# Swaps in a minibinder against a Thermaceae PCI domain-containing protein

The binder covers a helical patch on a PCI domain-containing protein from Thermaceae. Part of this surface is uncharged, formed by leucines and a threonine. Beside it lie lysines, which offer both a positive tip and a long nonpolar stem.

Target sequence: MQVYKQTAKALDVLLSREQRLVYSLCREEISDVVLAQRANLPLDFLQSILIHLLEQNLIEVVVGTPNAPTAEPKATDPLATTKAQLMAALEAELGEKAKKYQAEVEGKQSLSELEEWSLKLVLKLRLTISQKAADALEARVKALFK

Starting minibinder, 66 residues: NNSSAGKSAKELFAEAAQRAFRKNLRRFIKDWRKGGSGMSEDELEDEIDAMADAFIDALEAFLKSN

A model of the two together, with the target as the first chain:
């Protein structure tokens, strides 16, 4: 069983009727089993659609496997907690590209430094990705610091 | 809380500059997709990142100037 979700990539390719249906159902995290039920598609056909959407980078597999070195930390340090939450927010909006920011986040020594850096990053991403995606990230960032 | 709702002339200019930057970046990416530059997608991303960093540095300097 695999869980899928839409990426931030704009839909700029032609999709068949069935492909568009499956893509629209991936607006939220959804398993291939639930997709087959909701789309009323044979699982084999659904799998081909999912492979195509993955190849186009329109959806991604939601990995529950922790690649984080702190799979279950009981952190009472609010700086470390906020860093982890910031990285999760970046991964939600940027996917794999969030990894290039990990060292900078880990190197911040105060919540004030982290907040300032994150708001500059939001501006940078607003300039380079989209205003809608950047606004979503900004909301996540502002919630983290207040 | 922001104690003032008004925007300064510098803030208005900064907002316009940001819109212009985004417009120019979209054109840059569109031209890249037409295949003129020969850059890989990774090289494109690095160039975009550098352009944004330079713009943000200039914008911060402008906003901090008297």

All structures and effects on binding described here are computed, and however believable, none has been measured.

At the start, the binder's first helix meets target Leu127 and Thr128. Its second helix shares that patch and turns acidic side chains toward target Lys97, Lys100, Lys120 and Lys124. Each trial is made on, and compared with, the best design so far, called the baseline.

## Trial 1: isoleucine 48 to glutamate, phenylalanine 55 to tyrosine

This pair is predicted to be very harmful. In the baseline's second helix, Ile48 rests against target Thr128 and Phe55 against target Leu127. The variant cannot be placed reliably on the target, so its contacts are unknown. Both swaps bring polar groups to an uncharged surface, where shedding water is probably costly, but their effects cannot be separated.

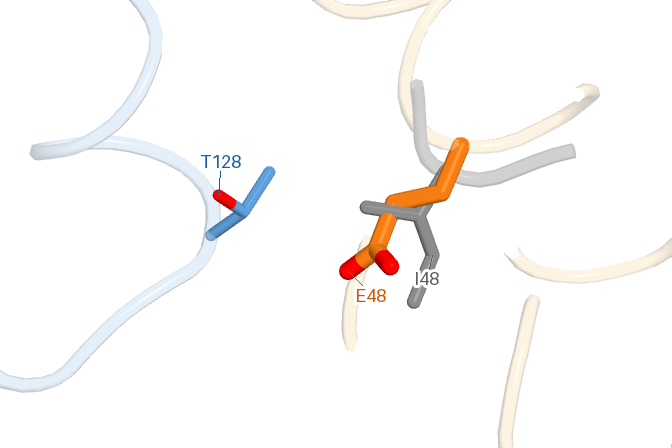
Isoleucine 48 to glutamate beside target Thr128, with the old side chain gray, the new one orange and the target blue. Each close-up shows one of several predicted models, with close polar atoms joined by dashes; only those that persist from model to model count as bonds in the text.

## Trial 2: arginine 22 to methionine, isoleucine 29 to arginine

Together these swaps are predicted to be helpful. Binder Met22 lies against target Leu127 as the arginine did, and its uncharged chain may suit the leucine better. Further along the first helix, Ile29 has no lasting target contact, whereas Arg29 donates a hydrogen bond to the backbone of target Thr128. Either could supply the gain, and both enter the baseline.

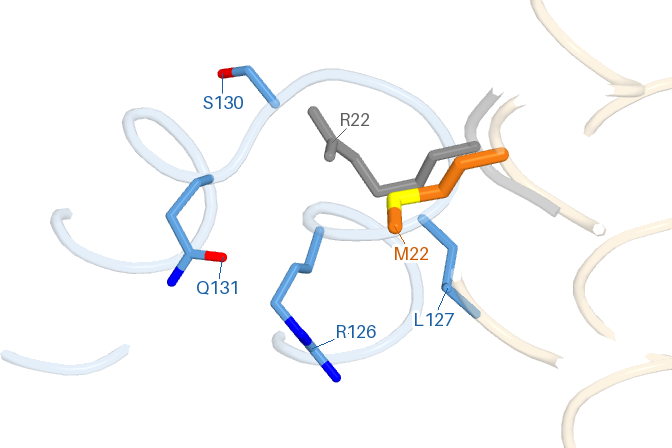
Arginine 22 to methionine, with target Arg126, Leu127, Ser130 and Gln131.

## Trial 3: leucine 25 to glycine

The predicted effect is harmful. Binder Leu25 leans on target Thr128, and glycine, having no side chain, keeps no stable contact. The lost nonpolar surface is a likely cause, and glycine's flexibility may also loosen the first helix. Leu25 stays.

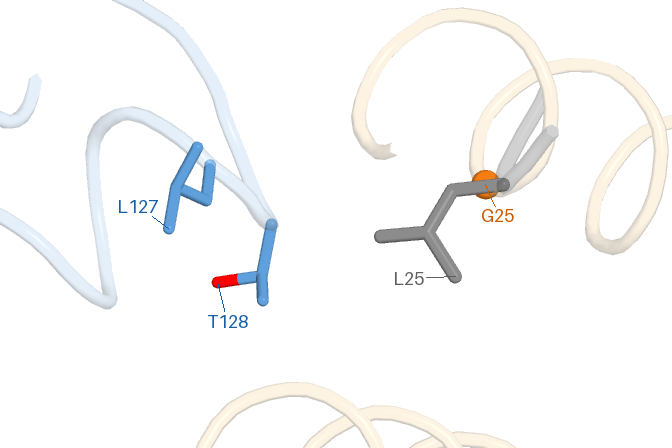
Leucine 25 to glycine, near target Leu127 and Thr128.

## Trial 4: glutamine 18 to leucine, aspartate 49 to glutamine

These swaps are predicted to do great harm and are dropped. In the baseline, Gln18 touches target Leu127 and Asp49 forms a salt bridge with target Lys124. No dependable bound structure emerges for the variant. A neutral glutamine cannot keep the salt bridge, which may matter, though the new leucine could also be responsible.

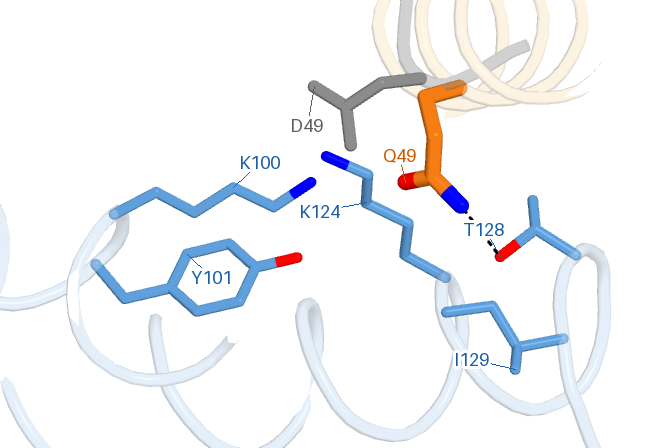
Aspartate 49 to glutamine, with target Lys100, Tyr101, Lys124, Thr128 and Ile129.

## Trial 5: methionine 22 to isoleucine, alanine 52 to valine

The combination is predicted to be very harmful. Binder Ile22 still meets target Leu127 and binder Val52 still meets target Lys124, but the surrounding contacts shift. Binder Leu25, Arg29 and Ile48 all lose hold of target Thr128. Leu25 moves onto target Leu127, while binder Ile56 and Asp57 pick up target Lys120.

Both new side chains branch next to the backbone, and that bulk may tilt the binder away from the threonine. Neither swap is kept.

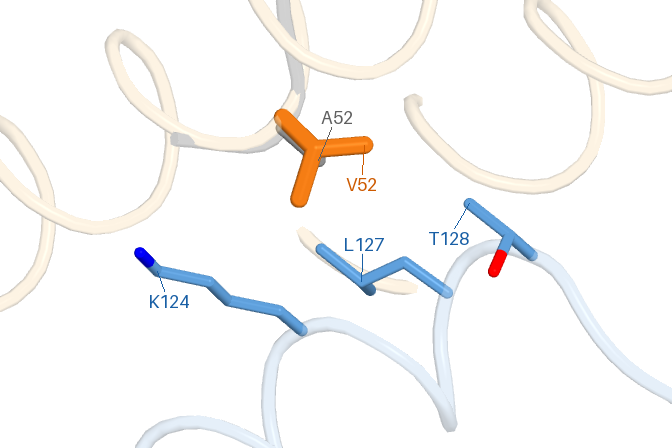
Alanine 52 to valine, with target Lys124, Leu127 and Thr128.

## Trial 6: glutamine 18 to glutamate, aspartate 49 to glutamate

This pair is predicted to be harmless, leaving the design about level with the baseline. Binder Glu18 lies against target Leu127 like the similarly shaped glutamine. Binder Glu49 keeps the salt bridge to target Lys124, rests against that residue and also reaches target Lys100. The added contacts bring no evident net benefit, perhaps because exposed charge pairs compete with water. The baseline is unchanged.

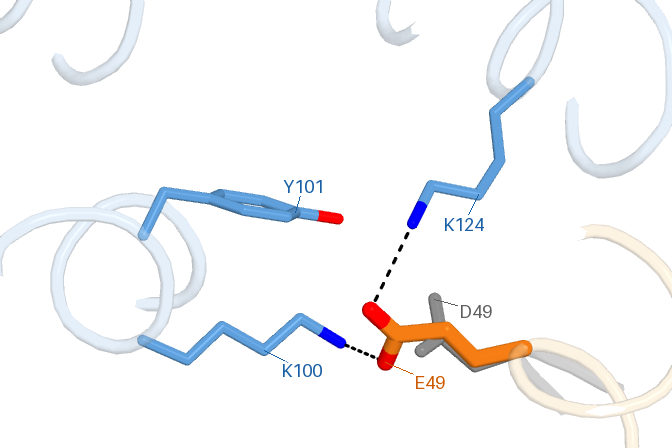
Aspartate 49 to glutamate, with target Lys100, Tyr101 and Lys124.

## Trial 7: glutamine 18 to methionine, methionine 22 to arginine

A harmful effect is predicted, and the baseline stands. Both binder positions touch target Leu127 before and after, so the contacts do not explain the decline. Restoring the original arginine may undo part of the gain in trial 2, but Met18 arrives with it and could equally be the cause.

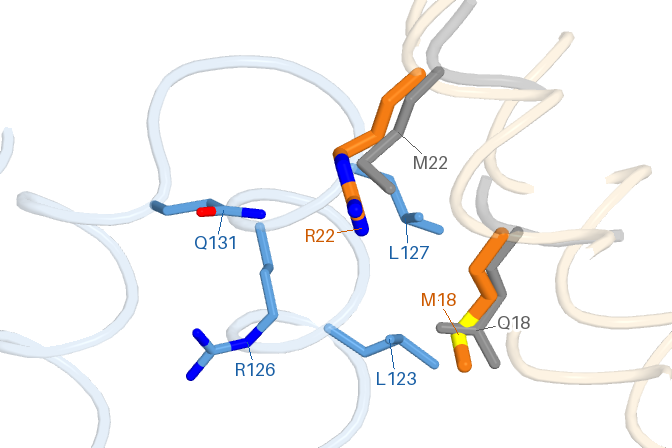
Glutamine 18 to methionine and methionine 22 to arginine, with target Leu123, Arg126, Leu127 and Gln131.

## Trial 8: aspartate 53 to glutamate, glutamate 60 to glutamine

The two swaps are predicted to be harmful. Binder Glu53 preserves the aspartate's salt bridge to target Lys124. Binder Glu60 pairs with target Lys120 while sitting near the like charge of target Glu116, and Gln60 gives up both the attraction and the repulsion. Binder Asp57 takes over the pairing with Lys120. That replacement may be poorer, or the longer Glu53 may cost more to hold in place. Both swaps are discarded.

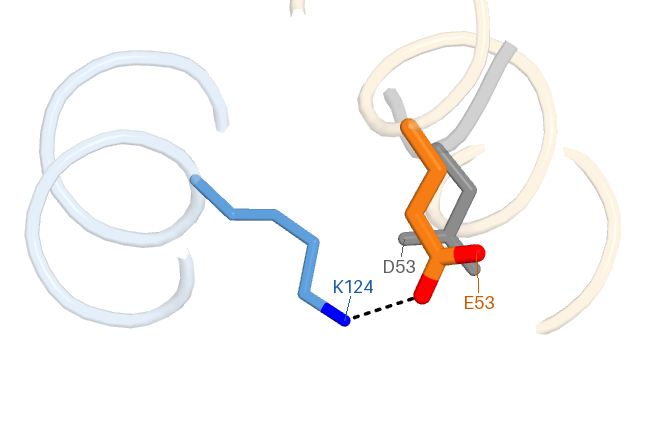
Aspartate 53 to glutamate, beside target Lys124.

## Trial 9: isoleucine 56 to glutamine

On its own, this swap is predicted to be very harmful. Binder Ile56, on the second helix, nestles among target Leu123, Lys124 and Leu127, whereas glutamine only grazes them. Leucines and a lysine stem make a nonpolar seat, which an amide probably fills poorly. Ile56 remains in the baseline.

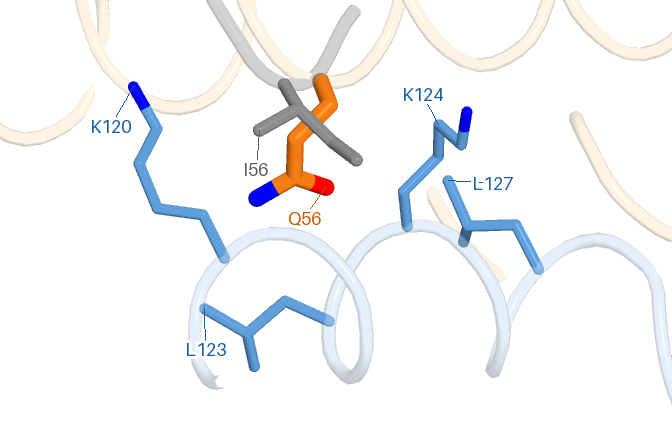
Isoleucine 56 to glutamine, with target Lys120, Leu123, Lys124 and Leu127.

## Trial 10: phenylalanine 21 to tryptophan, isoleucine 56 to serine

Severe harm is predicted for this pair, which is not kept. In the baseline, Phe21 and Ile56 reach target Leu127 from different helices, and Ile56 also meets target Leu123 and Lys124. The variant has no trustworthy placement. A small polar serine plausibly leaves the nonpolar seat empty, in line with trial 9, though the larger ring at position 21 may contribute.

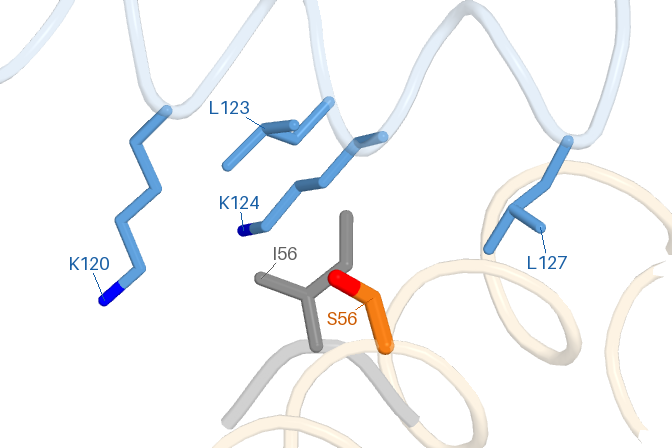
Isoleucine 56 to serine, with target Lys120, Leu123, Lys124 and Leu127.

## Trial 11: phenylalanine 21 to tryptophan, isoleucine 48 to tyrosine

These swaps are also predicted to be very harmful. Binder Phe21 sits against target Leu127 and binder Ile48 against target Thr128, and with both enlarged the binding arrangement becomes uncertain. Crowding is a reasonable guess. Tryptophan 21 is common to this trial and the previous one, but neither tests it alone. The baseline holds.

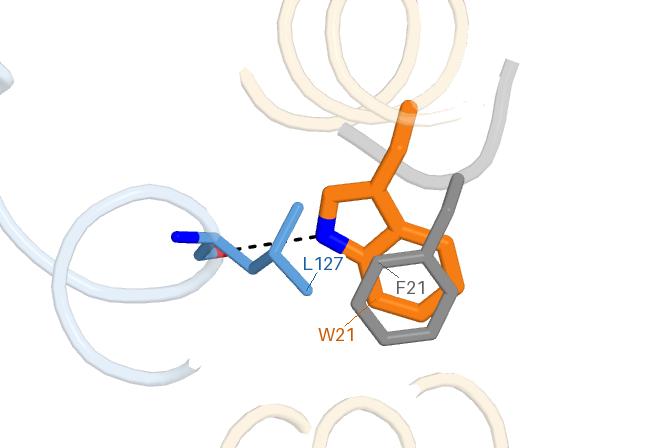
Phenylalanine 21 to tryptophan, beside target Leu127.

## Trial 12: aspartate 53 to tryptophan

The swap is predicted to be helpful and joins the baseline. Binder Asp53 forms a salt bridge with target Lys124, whereas Trp53 spreads across target Lys120, Leu121 and Lys124. Binder Ile56, a helical turn away, also gains contact with Lys120.

The broad ring probably covers the leucine and the lysine stems, burying enough nonpolar surface to outweigh the lost charge pair. A lysine-rich patch need not be met with acids at every position.

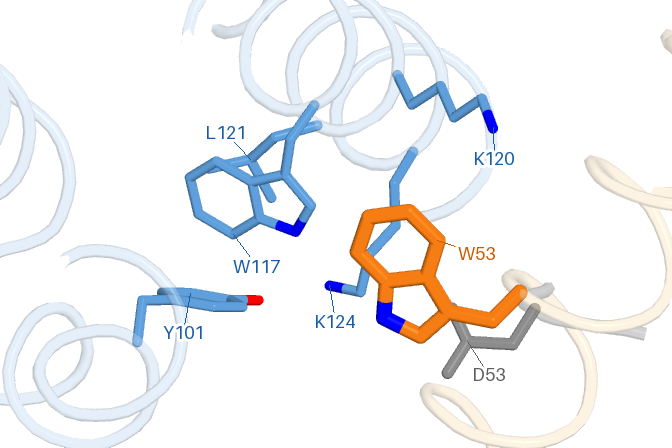
Aspartate 53 to tryptophan, with target Tyr101, Trp117, Lys120, Leu121 and Lys124.

## Trial 13: leucine 25 to phenylalanine, phenylalanine 55 to tryptophan

The predicted outcome is very harmful. Binder Phe25 keeps the leucine's contact with target Thr128 and extends to target Leu127. Binder Trp55, however, loses the hold that Phe55 has on Leu127. The larger rings may compete for room around that leucine or disturb the fit between the binder's helices. Neither is carried forward.

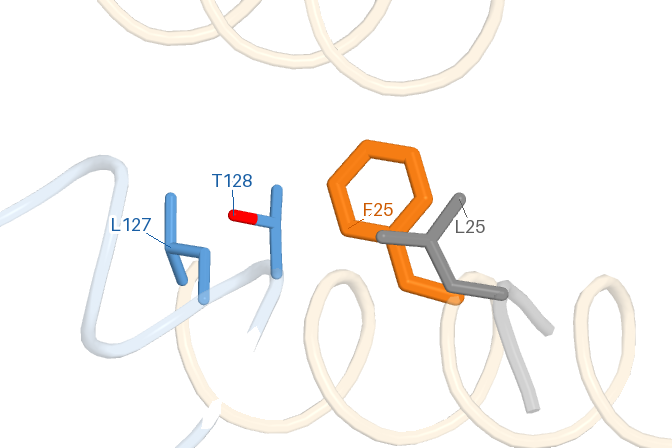
Leucine 25 to phenylalanine, near target Leu127 and Thr128.

## Trial 14: leucine 25 to isoleucine, aspartate 49 to proline

This combination is predicted to be strongly harmful and is set aside. In the current baseline, Leu25 touches target Thr128, while Asp49 forms salt bridges with target Lys100 and Lys124 and lies against the latter. No convincing complex is obtained for the variant. Proline lacks the backbone hydrogen that a helix relies on and may distort the second helix, although a role for Ile25 cannot be excluded.

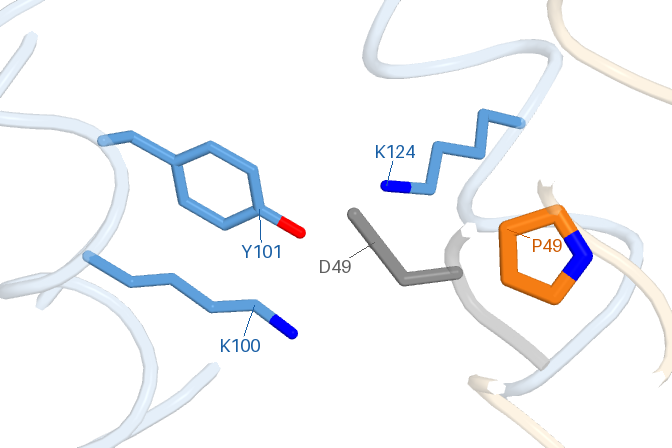
Aspartate 49 to proline, with target Lys100, Tyr101 and Lys124.

## Trial 15: asparagine 24 to methionine, aspartate 49 to serine

A helpful effect is predicted, and both swaps enter the baseline. Binder Ser49 replaces the aspartate's salt bridges with a hydrogen bond to target Lys124. Binder Asp46 now pairs with target Lys100, and binder Ala52 settles against Lys124.

Binder position 24 makes no lasting target contact as either residue, but methionine favors helices more than asparagine does and may steady the first helix. The credit cannot be divided. Position 49 evidently can do without a charge here, so charge loss alone is a doubtful explanation for trial 4.

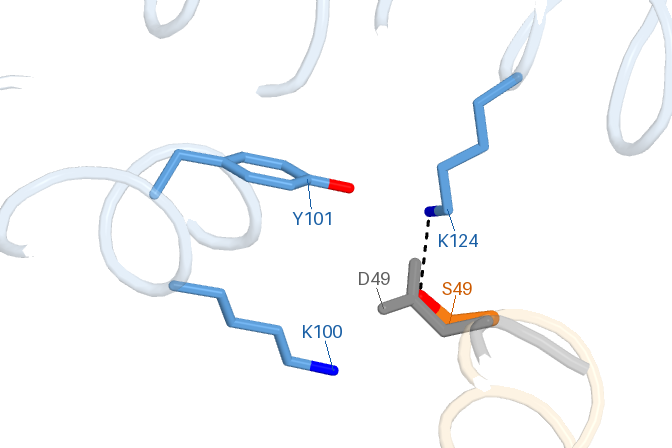
Aspartate 49 to serine, with target Lys100, Tyr101 and Lys124.

## Trial 16: isoleucine 56 to histidine

This swap is predicted to be very harmful. The baseline's Ile56 fits among target Lys120, Leu123, Lys124 and Leu127, and with histidine the binder cannot be positioned with any certainty. A flat, polar ring probably matches this nonpolar seat in neither shape nor chemistry. Ile56 is retained.

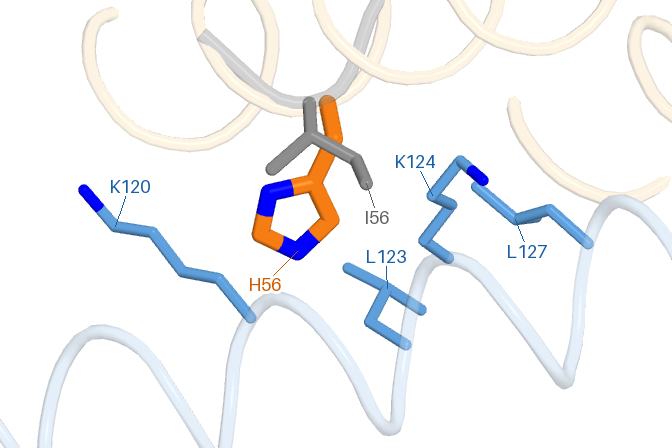
Isoleucine 56 to histidine, with the variant laid onto the baseline's pose beside target Lys120, Leu123, Lys124 and Leu127.

## The resulting design

The best design is the one from trial 15. It carries arginine 22 to methionine, asparagine 24 to methionine, isoleucine 29 to arginine, aspartate 49 to serine and aspartate 53 to tryptophan. It is predicted to be far better than the start, and its interface is modelled with confidence.

Final sequence: NNSSAGKSAKELFAEAAQRAFMKMLRRFRKDWRKGGSGMSEDELEDEISAMAWAFIDALEAFLKSN

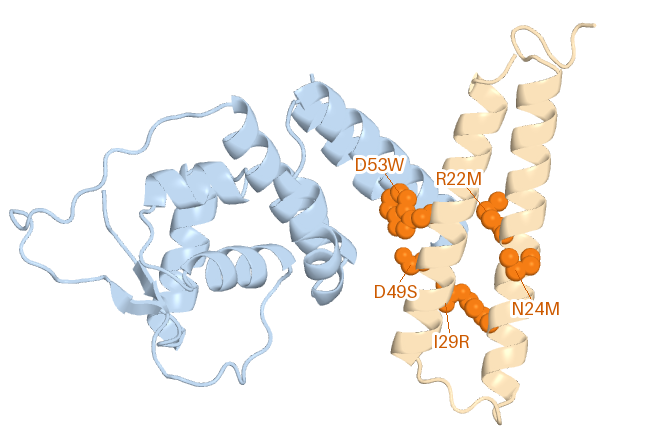
The whole final complex, with the target pale blue, the binder pale orange and the side chains that differ from the start as orange spheres.

## What this target wants from a binder

The predictions favor a closely fitted, mostly nonpolar face over target Leu123, Leu127 and Thr128. Binder Ile56 has the clearest support, since glutamine and histidine there are each very harmful alone. Binder Leu25 also appears to need its side chain. Gln18, Phe21, Met22, Ile48 and Phe55 complete the binder's face, and Arg29 adds a hydrogen bond to the target backbone, although their separate contributions are not isolated.

Around the target's lysines, the predictions favor a mixture. A broad aromatic side chain at binder position 53 covers target Lys120, Leu121 and Lys124. Binder position 49 accepts an acid or a serine facing Lys124, and acids at binder positions 46 and 60 pair with target Lys100 and Lys120 on the flanks.

The predictions argue most directly against polar residues at binder position 56 and glycine at 25. On the weaker evidence of paired swaps, they also discourage larger rings at 21, 25 and 55, glutamate or tyrosine at 48, branching next to the backbone at 22 and 52, and proline within the second helix.